Engineer: A lysine on a helix of cellular retinoic acid-binding protein 1 stands out in this site, offering hydrogen bonds amid hydrophobic neighbours. That protein is our target, and the binder is a nanobody.

Target sequence: MVHADDEIRARLKRSVTLAAGRSFLHGGPAFPHAATMAFNGTWKVDRSENYEKFMEKMGVNMVKRKLAAHDNLKITIEQTGDNFQVKEHSNFRNIEIKFTLGVTFDYSLADGTELTGAWTMEGDTLKGDFTRKDNGKQLTTVRTLQGDELTQSYSYEGVEAKRIFKRS

Starting nanobody: EVQLVESGGGLVQPGGSLTLSCAASGFTDTNAVMAWYRQAPGKKRELVAAISFDGGTYYMDSVKGRFTISRDNAKNSVYLQMNSLRAEDTAVYYCARFPYEKSGPTSWGQGTLVTVSS

The two are predicted to dock like this:
Amino acid sequence: MVHADDEIRARLKRSVTLAAGRSFLHGGPAFPHAATMAFNGTWKVDRSENYEKFMEKMGVNMVKRKLAAHDNLKITIEQTGDNFQVKEHSNFRNIEIKFTLGVTFDYSLADGTELTGAWTMEGDTLKGDFTRKDNGKQLTTVRTLQGDELTQSYSYEGVEAKRIFKRS
Amino acid sequence: EVQLVESGGGLVQPGGSLTLSCAASGFTDTNAVMAWYRQAPGKKRELVAAISFDGGTYYMDSVKGRFTISRDNAKNSVYLQMNSLRAEDTAVYYCARFPYEKSGPTSWGQGTLVTVSS
Repeated sequence: MVHADDEIRARLKRSVTLAAGRSFLHGGPAFPHAATMAFNGTWKVDRSENYEKFMEKMGVNMVKRKLAAHDNLKITIEQTGDNFQVKEHSNFRNIEIKFTLGVTFDYSLADGTELTGAWTMEGDTLKGDFTRKDNGKQLTTVRTLQGDELTQSYSYEGVEAKRIFKRS
Repeated sequence: EVQLVESGGGLVQPGGSLTLSCAASGFTDTNAVMAWYRQAPGKKRELVAAISFDGGTYYMDSVKGRFTISRDNAKNSVYLQMNSLRAEDTAVYYCARFPYEKSGPTSWGQGTLVTVSS
């Protein structure tokens, strides 16, 4: 799957390989953590590093990989407490994703690949730990902020990539 | 059932131009990636150009700057404008459709022959 929506969905870590029965409960940023609201806003992709190789390792078709390299992805993040609503507008589709920090949820990639995992907040870092149901492999994704840039990092099977977004 | 019908192929001299068309039917959404592939005799089918749901495009290096892919979602049609044609562009050209949720093409047209001959 090549689409930016799929990229966000495909961010995984080994967290679910570890556990049927594993708890993703996270006390999260419910305490006064003003920086956790810093993700709120609209972000537009500006540049990427190693992203096409990452998509290739994920099994994304070459046509979709090439189209994703020129993607005009925008994401709008709305956090209220531990609850997130993320709207994504891209070359491939418009979608809304809702999740709660620390709560495992299922998510289907557009190519039918099933993922399960959770987002957690570790300090100022939003971390996504997911497992592909089809092969049990881990995808880890991380969102961090530096000024007006949001960096979204990916790790899958030894391949790492990132996309850098600017606040719009 | 999804159907893709190509047209516009023909014989043209080097340096000439052709416009290929692909009329698509049998689906209710517009979020598919559409692509043009070509296959020369004895060669593997290769991607020529692709266009995404909202108009992002990709071109193989050898056609970049000469070919333009476009789509008209109201007509469910995809076009390939081919300029500055060369003998190496001779091939059967196929339209292909990738539904957003599929990893590869799920539908192909019958093909239209383009012959570039001096």

How do they meet?

Analyst: Every structure and binding outcome here is predicted from modelled complexes, not measured. Numbering runs sequentially along each chain, without an antibody scheme. Your lysine, Lys64, hydrogen-bonds to the backbone of the binder's CDR3 loop. The target's Met62, Val63 and Leu67 form a helical hydrophobic patch, while its Asn91, Phe92 and Arg93 face CDR2. The starting design is the current lead.

Engineer: What happens with isoleucine 51 to threonine plus serine 52 to methionine, in CDR2?

Analyst: Predicted affinity decreases. The binder's Ser52 hydrogen-bonds to the backbone of the target's Asn91, while Ile51 only grazes the target. Methionine lacks serine's hydroxyl, which may matter, but the variant has no reliable modelled arrangement, and the mutations cannot be separated.

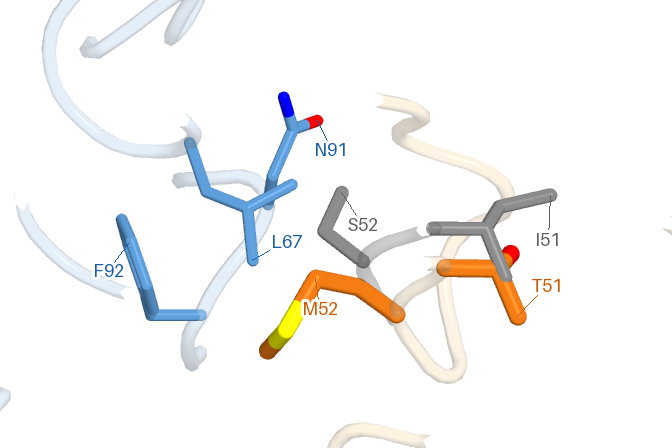
Serine 52 to methionine and isoleucine 51 to threonine, with old side chains gray, new ones orange, and the target's Leu67, Asn91 and Phe92 blue. In every panel, a dashed line is a polar contact in that particular model; the discussion ignores those that don't recur across predictions.

Engineer: And next door, phenylalanine 53 to alanine?

Analyst: The predicted effect is neutral, so the current lead stays. The ring rests against the target's Asn91, Phe92 and Arg93, whereas alanine just brushes Asn91. Those ring contacts apparently contribute little overall.

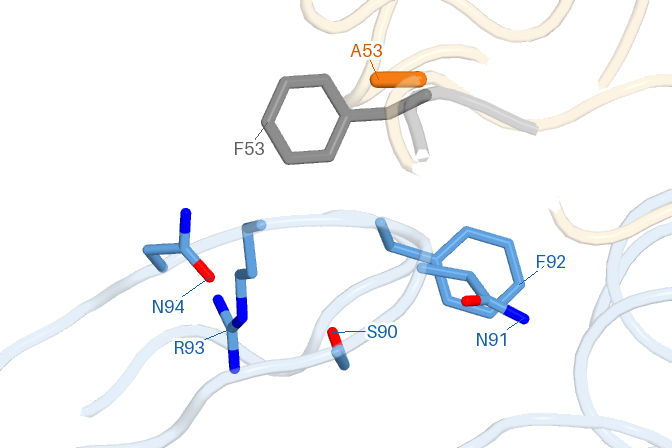
Phenylalanine 53 to alanine, beside the target's Asn91, Phe92 and Arg93.

Engineer: How about serine 52 to arginine and glycine 56 to alanine in CDR2, with tyrosine 100 to alanine in CDR3?

Analyst: That is expected to hurt, and no dependable complex emerges. The binder gives up the Ser52 hydroxyl and the Tyr100 ring, which lies against the target's Phe92, Arg93 and Ala110. Its Gly56 has only marginal contact, but any of these mutations could contribute.

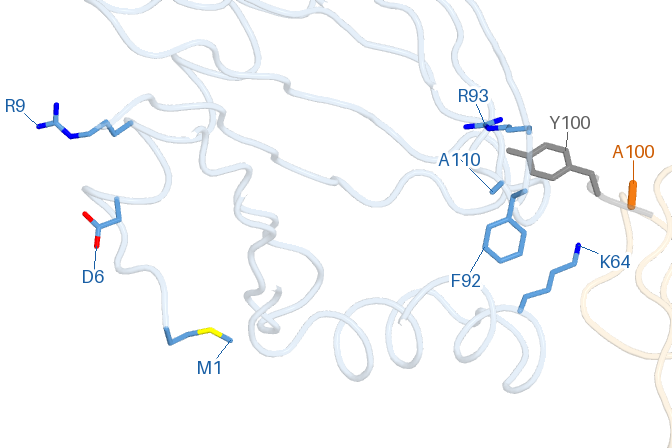
Tyrosine 100 to alanine, with the target's Lys64, Phe92, Arg93 and Ala110.

Engineer: What about alanine 50 to methionine with tyrosine 100 to glutamate?

Analyst: The predicted effect is strongly negative. Ala50, in CDR2, sits against the target's Leu67, where methionine may not fit, and glutamate replaces an aromatic surface with a charge. Without a trustworthy structure for the variant, either explanation is tentative.

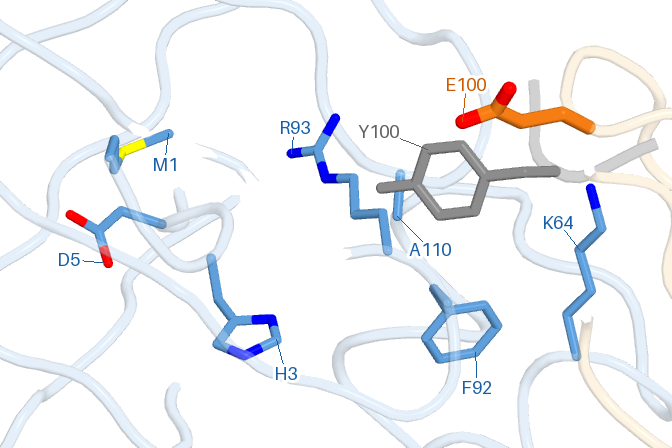
Tyrosine 100 to glutamate, near the target's Lys64, Phe92 and Arg93.

Engineer: Suppose we take serine 52 to glutamine and phenylalanine 53 to glutamine.

Analyst: Predicted affinity decreases, and the binder's placement becomes uncertain. Since losing its Phe53 ring is tolerated, suspicion falls on position 52. Glutamine can hydrogen-bond, but may be too long to reproduce serine's link to the target's Asn91.

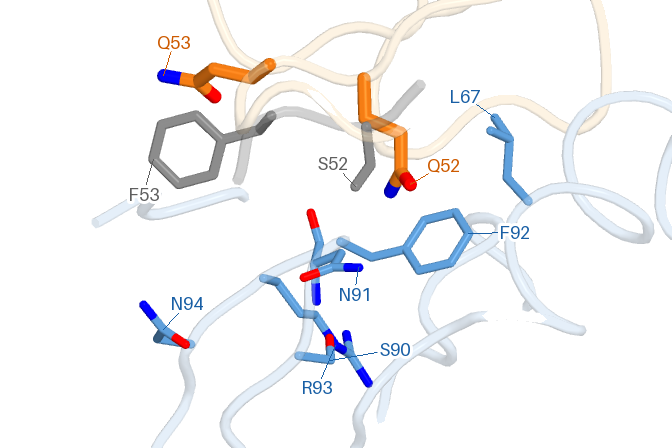
Serine 52 to glutamine and phenylalanine 53 to glutamine, by the target's Leu67, Asn91, Phe92 and Arg93.

Engineer: And serine 52 to threonine alone?

Analyst: Predicted affinity is essentially unchanged, and serine stays. Threonine loses the hydrogen bond but touches the target's Leu67 and Phe92 as well as Asn91. Packing by its extra methyl group plausibly offsets the loss.

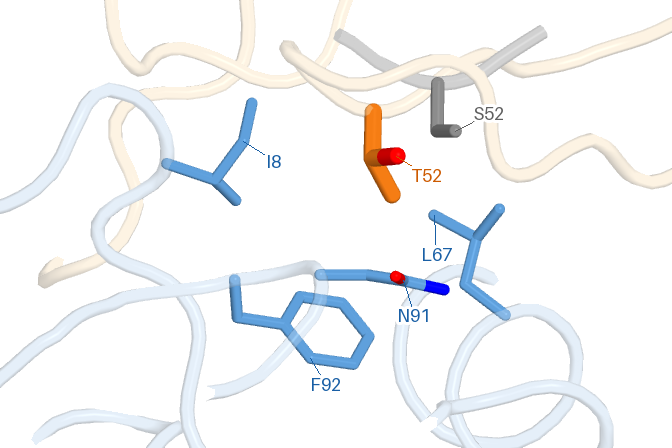
Serine 52 to threonine, among the target's Leu67, Asn91 and Phe92.

Engineer: What does a charge reversal in CDR3 do, glutamate 101 to arginine?

Analyst: It is expected to make little difference and is not kept. Either side chain merely skims the target around Lys64, Asp111 and Gly112, suggesting that neither charge is closely engaged.

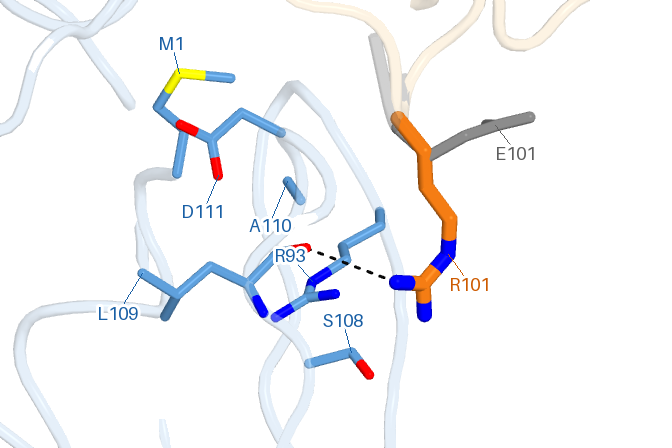
Glutamate 101 to arginine, near the target's Ser108, Ala110 and Asp111.

Engineer: How does tyrosine 100 to leucine fare?

Analyst: Predicted affinity increases, making this the current lead. Leucine keeps the backbone hydrogen bond to the target's Lys64 and the contact with Phe92, while giving up Arg93 and Ala110. Elsewhere, the binder's Ser52 reaches the target's Phe92, and the binder's Phe98 meets the target's Asn61. A more compact hydrophobic side chain may let the loops settle better.

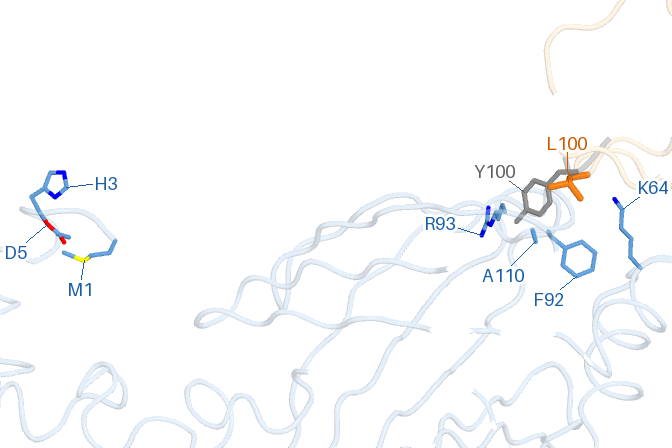
Tyrosine 100 to leucine, with the target's Lys64, Phe92, Arg93 and Ala110.

Engineer: From there, what about phenylalanine 53 to tyrosine, phenylalanine 98 to isoleucine and leucine 100 to tyrosine?

Analyst: Together they are expected to hurt badly. In CDR3, Phe98 touches the target's Asn61, Val63 and Lys64, but isoleucine retains only Val63. In CDR2, positions 53 and 54 lose their backbone hydrogen bonds with the target's Asn91. The restored Tyr100 hydrogen-bonds to the target's Arg93, apparently too little compensation for loosening both loops.

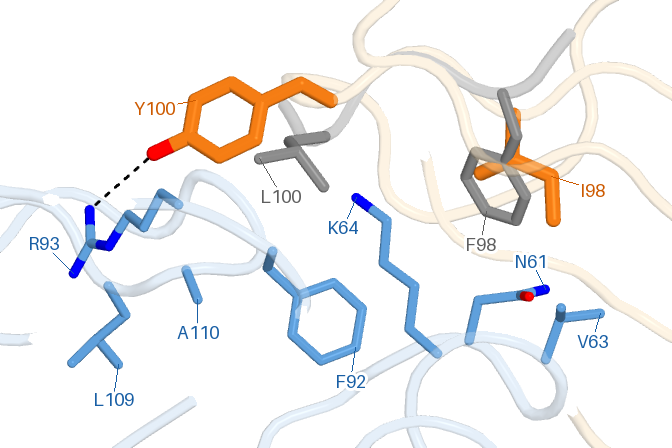
Leucine 100 to tyrosine and phenylalanine 98 to isoleucine, with the target's Asn61, Val63, Lys64 and Arg93.

Engineer: And lysine 102 to proline, in CDR3?

Analyst: The predicted effect is negative. Proline lies against the target's Asp111 and Gly112, but this position's backbone hydrogen bond to Lys64 disappears. The binder's Phe98 and Leu100 also lose contacts, so proline's restricted backbone may pull the loop out of position.

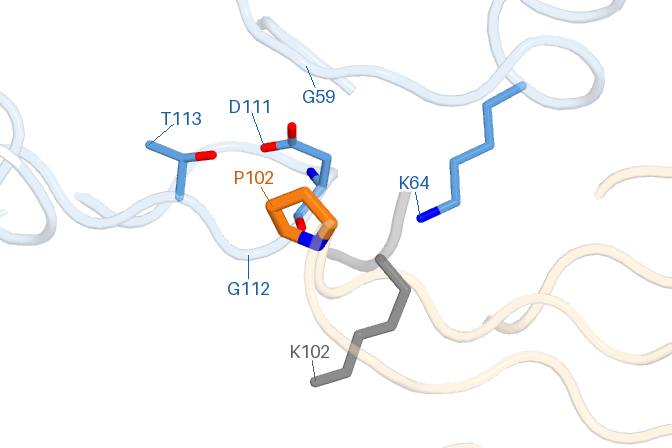
Lysine 102 to proline, with the old binder laid onto the new pose, near the target's Lys64, Asp111 and Gly112.

Engineer: What comes of alanine 50 to methionine with proline 99 to tyrosine?

Analyst: Predicted affinity decreases sharply, with no convincing bound arrangement. Crowding at the target's Leu67 is again plausible. However, Pro99 in CDR3 has a backbone hydrogen bond to the target's Lys64, and replacing it could also reshape that loop.

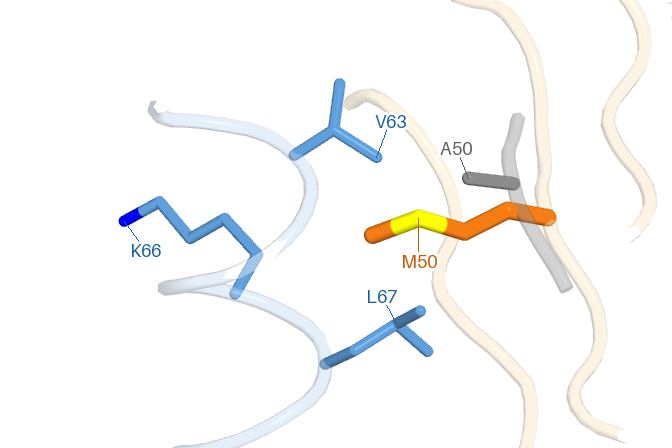
Alanine 50 to methionine, facing the target's Val63, Lys66 and Leu67.

Engineer: Take phenylalanine 98 to valine with proline 105 to serine, both in CDR3.

Analyst: The predicted effect is positive, and both enter the current lead. Of the ring's contacts, valine keeps only the target's Val63, and position 105 has no stable contact either way. The binder's Val33 gains the target's Val63, and the binder's Leu100 presses against Lys64 on the target helix. The backbone of the binder's Lys102 switches target partners, from Lys64 to Asp111, while its Asp54 and Ser103 lose backbone hydrogen bonds. CDR3 may be reseating, but these mixed changes do not clearly explain the gain.

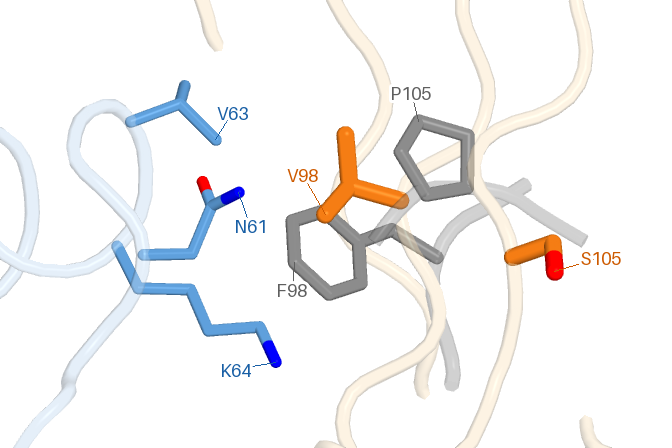
Phenylalanine 98 to valine and proline 105 to serine, with the target's Asn61, Val63 and Lys64.

Engineer: What about aspartate 54 to isoleucine, leucine 100 to tyrosine and lysine 102 to proline?

Analyst: This combination is expected to help, and it becomes the current lead. In CDR2, aspartate touches only the target's Asn91, while isoleucine also covers Phe92 and Arg93. Tyrosine keeps the backbone bond to the target's Lys64, and both it and proline rest on the target's Gly112. Removing lysine sacrifices hydrogen bonds to the target's Asp111 and Thr113, but may relieve repulsion from its Arg132. The binder's framework also gains contacts, with Tyr37 meeting the target's Met62 and Val63.

The same proline is expected to hurt in the earlier background, so either its effect depends on context or the other mutations outweigh it.

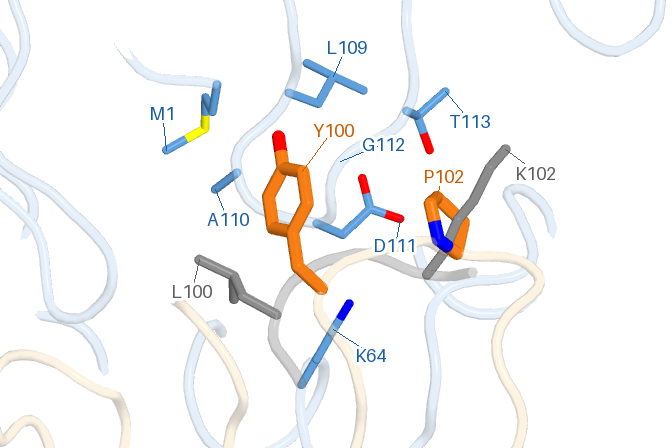
Leucine 100 to tyrosine and lysine 102 to proline, by the target's Lys64, Asp111, Gly112 and Thr113.

Engineer: And isoleucine 54 to glycine?

Analyst: Predicted affinity decreases. Glycine makes a backbone hydrogen bond with the target's Asn91 but forfeits the packing across Asn91, Phe92 and Arg93. The binder's Tyr37 and Tyr58 also lose contacts. This single mutation supports a contribution from isoleucine, probably by covering the aromatic ring and the hydrocarbon part of arginine.

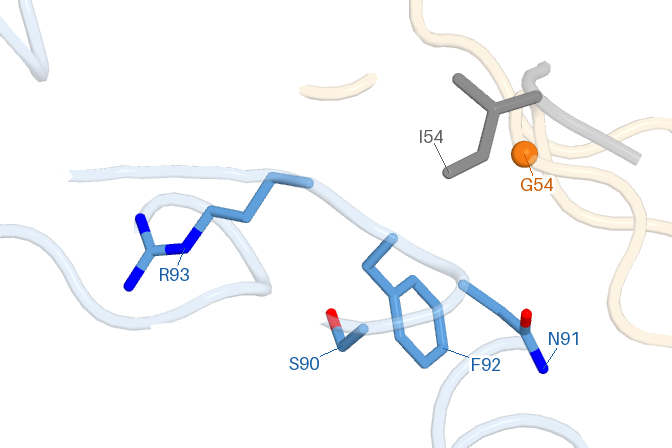
Isoleucine 54 to glycine, beside the target's Asn91, Phe92 and Arg93.

Engineer: How about alanine 50 to arginine?

Analyst: That is expected to hurt severely, and the complex cannot be modelled with confidence. Alanine's methyl group suits close contact with the target's Leu67. A long, charged side chain probably lacks room, consistent with the variants carrying methionine here.

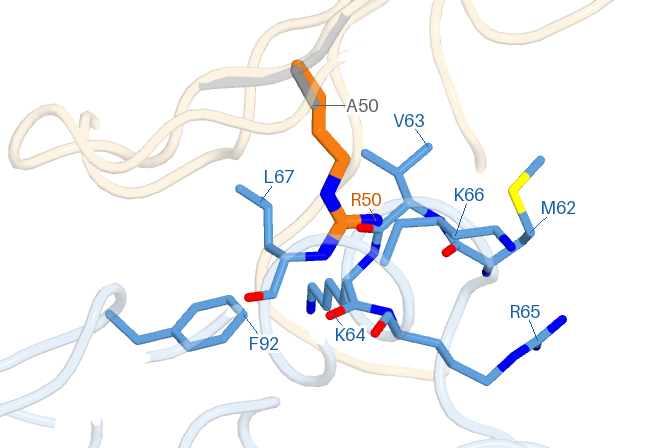
Alanine 50 to arginine, with the variant laid onto the earlier design's pose, near the target's Val63, Lys66 and Leu67.

Engineer: What of serine 52 to leucine plus proline 99 to tryptophan?

Analyst: The predicted effect is large and negative. Leucine touches the target's Leu67, Asn91 and Phe92 but loses serine's hydrogen bond, while tryptophan preserves the backbone bond to the target's Lys64. The binder's Tyr37, Leu47 and Ile54 all shed contacts, so added bulk at either site may displace the wider interface.

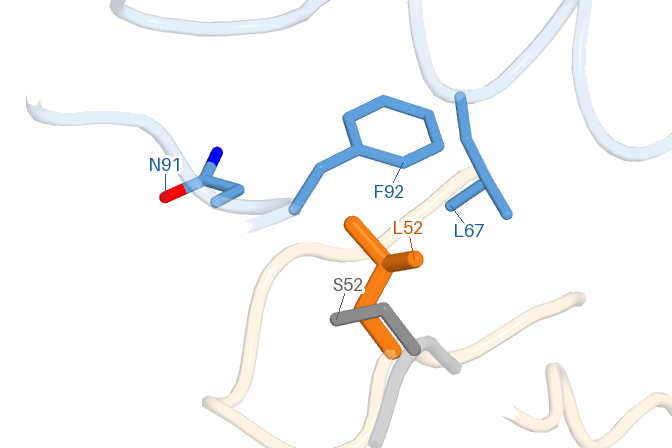
Serine 52 to leucine, among the target's Leu67, Asn91 and Phe92.

Engineer: And isoleucine 54 to alanine, tyrosine 100 to threonine and threonine 106 to arginine?

Analyst: Predicted affinity decreases steeply. Alanine reaches only the target's Asn91, and threonine at 100 keeps the backbone bond but leaves the target's Gly112. Position 106, in CDR3, stays peripheral. Framework contacts from Tyr37 and Leu47 also fall away. Lost packing is a likely cause, though no single mutation can be blamed.

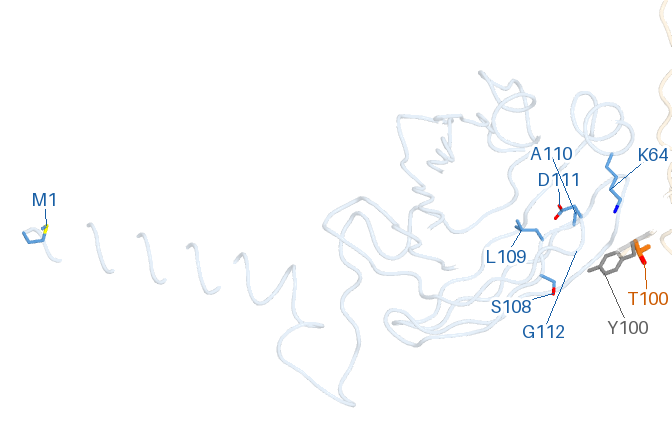
Tyrosine 100 to threonine, near the target's Lys64, Ala110 and Gly112.

Engineer: Which design comes out best overall?

Analyst: The one carrying aspartate 54 to isoleucine, phenylalanine 98 to valine, lysine 102 to proline and proline 105 to serine, with Tyr100 as at the start. Its predicted affinity is far higher than the starting design's, and its interface is modelled with confidence.

Final sequence: EVQLVESGGGLVQPGGSLTLSCAASGFTDTNAVMAWYRQAPGKKRELVAAISFIGGTYYMDSVKGRFTISRDNAKNSVYLQMNSLRAEDTAVYYCARVPYEPSGSTSWGQGTLVTVSS

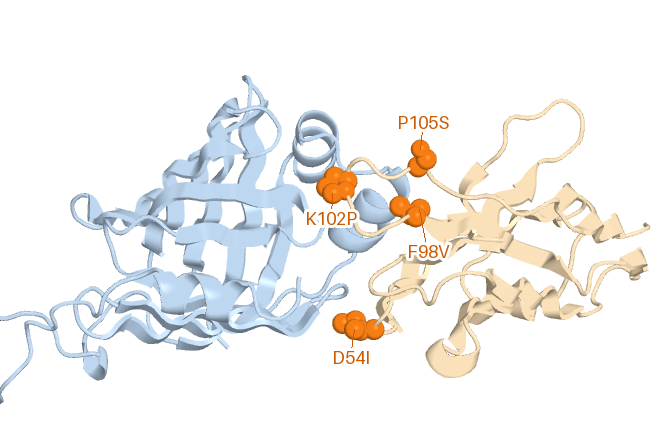
The whole final complex, with the target pale blue, the binder pale orange and side chains that differ from the start as orange spheres.

Engineer: So what does this target want from a binder?

Analyst: The predictions favor hydrophobic cover for the target's Met62, Val63 and Leu67, supplied by the binder's Val33, Tyr37, Leu47, Ala50, Tyr58 and Val98. In CDR2, they favor alanine at 50, a small hydroxyl-bearing residue at 52, and a hydrophobic side chain such as isoleucine at 54 to span the target's Asn91, Phe92 and Arg93.

In CDR3, they favor a backbone that hydrogen-bonds to the target's Lys64, here through Pro99 and Tyr100. The preferred side chains at binder positions 98, 100 and 102 seem to depend on their surroundings and are best judged together. The predictions argue against long side chains at 50, against stripping the side chain from 54 and, less certainly because other mutations always accompany them, against bulky residues at 52 or 99.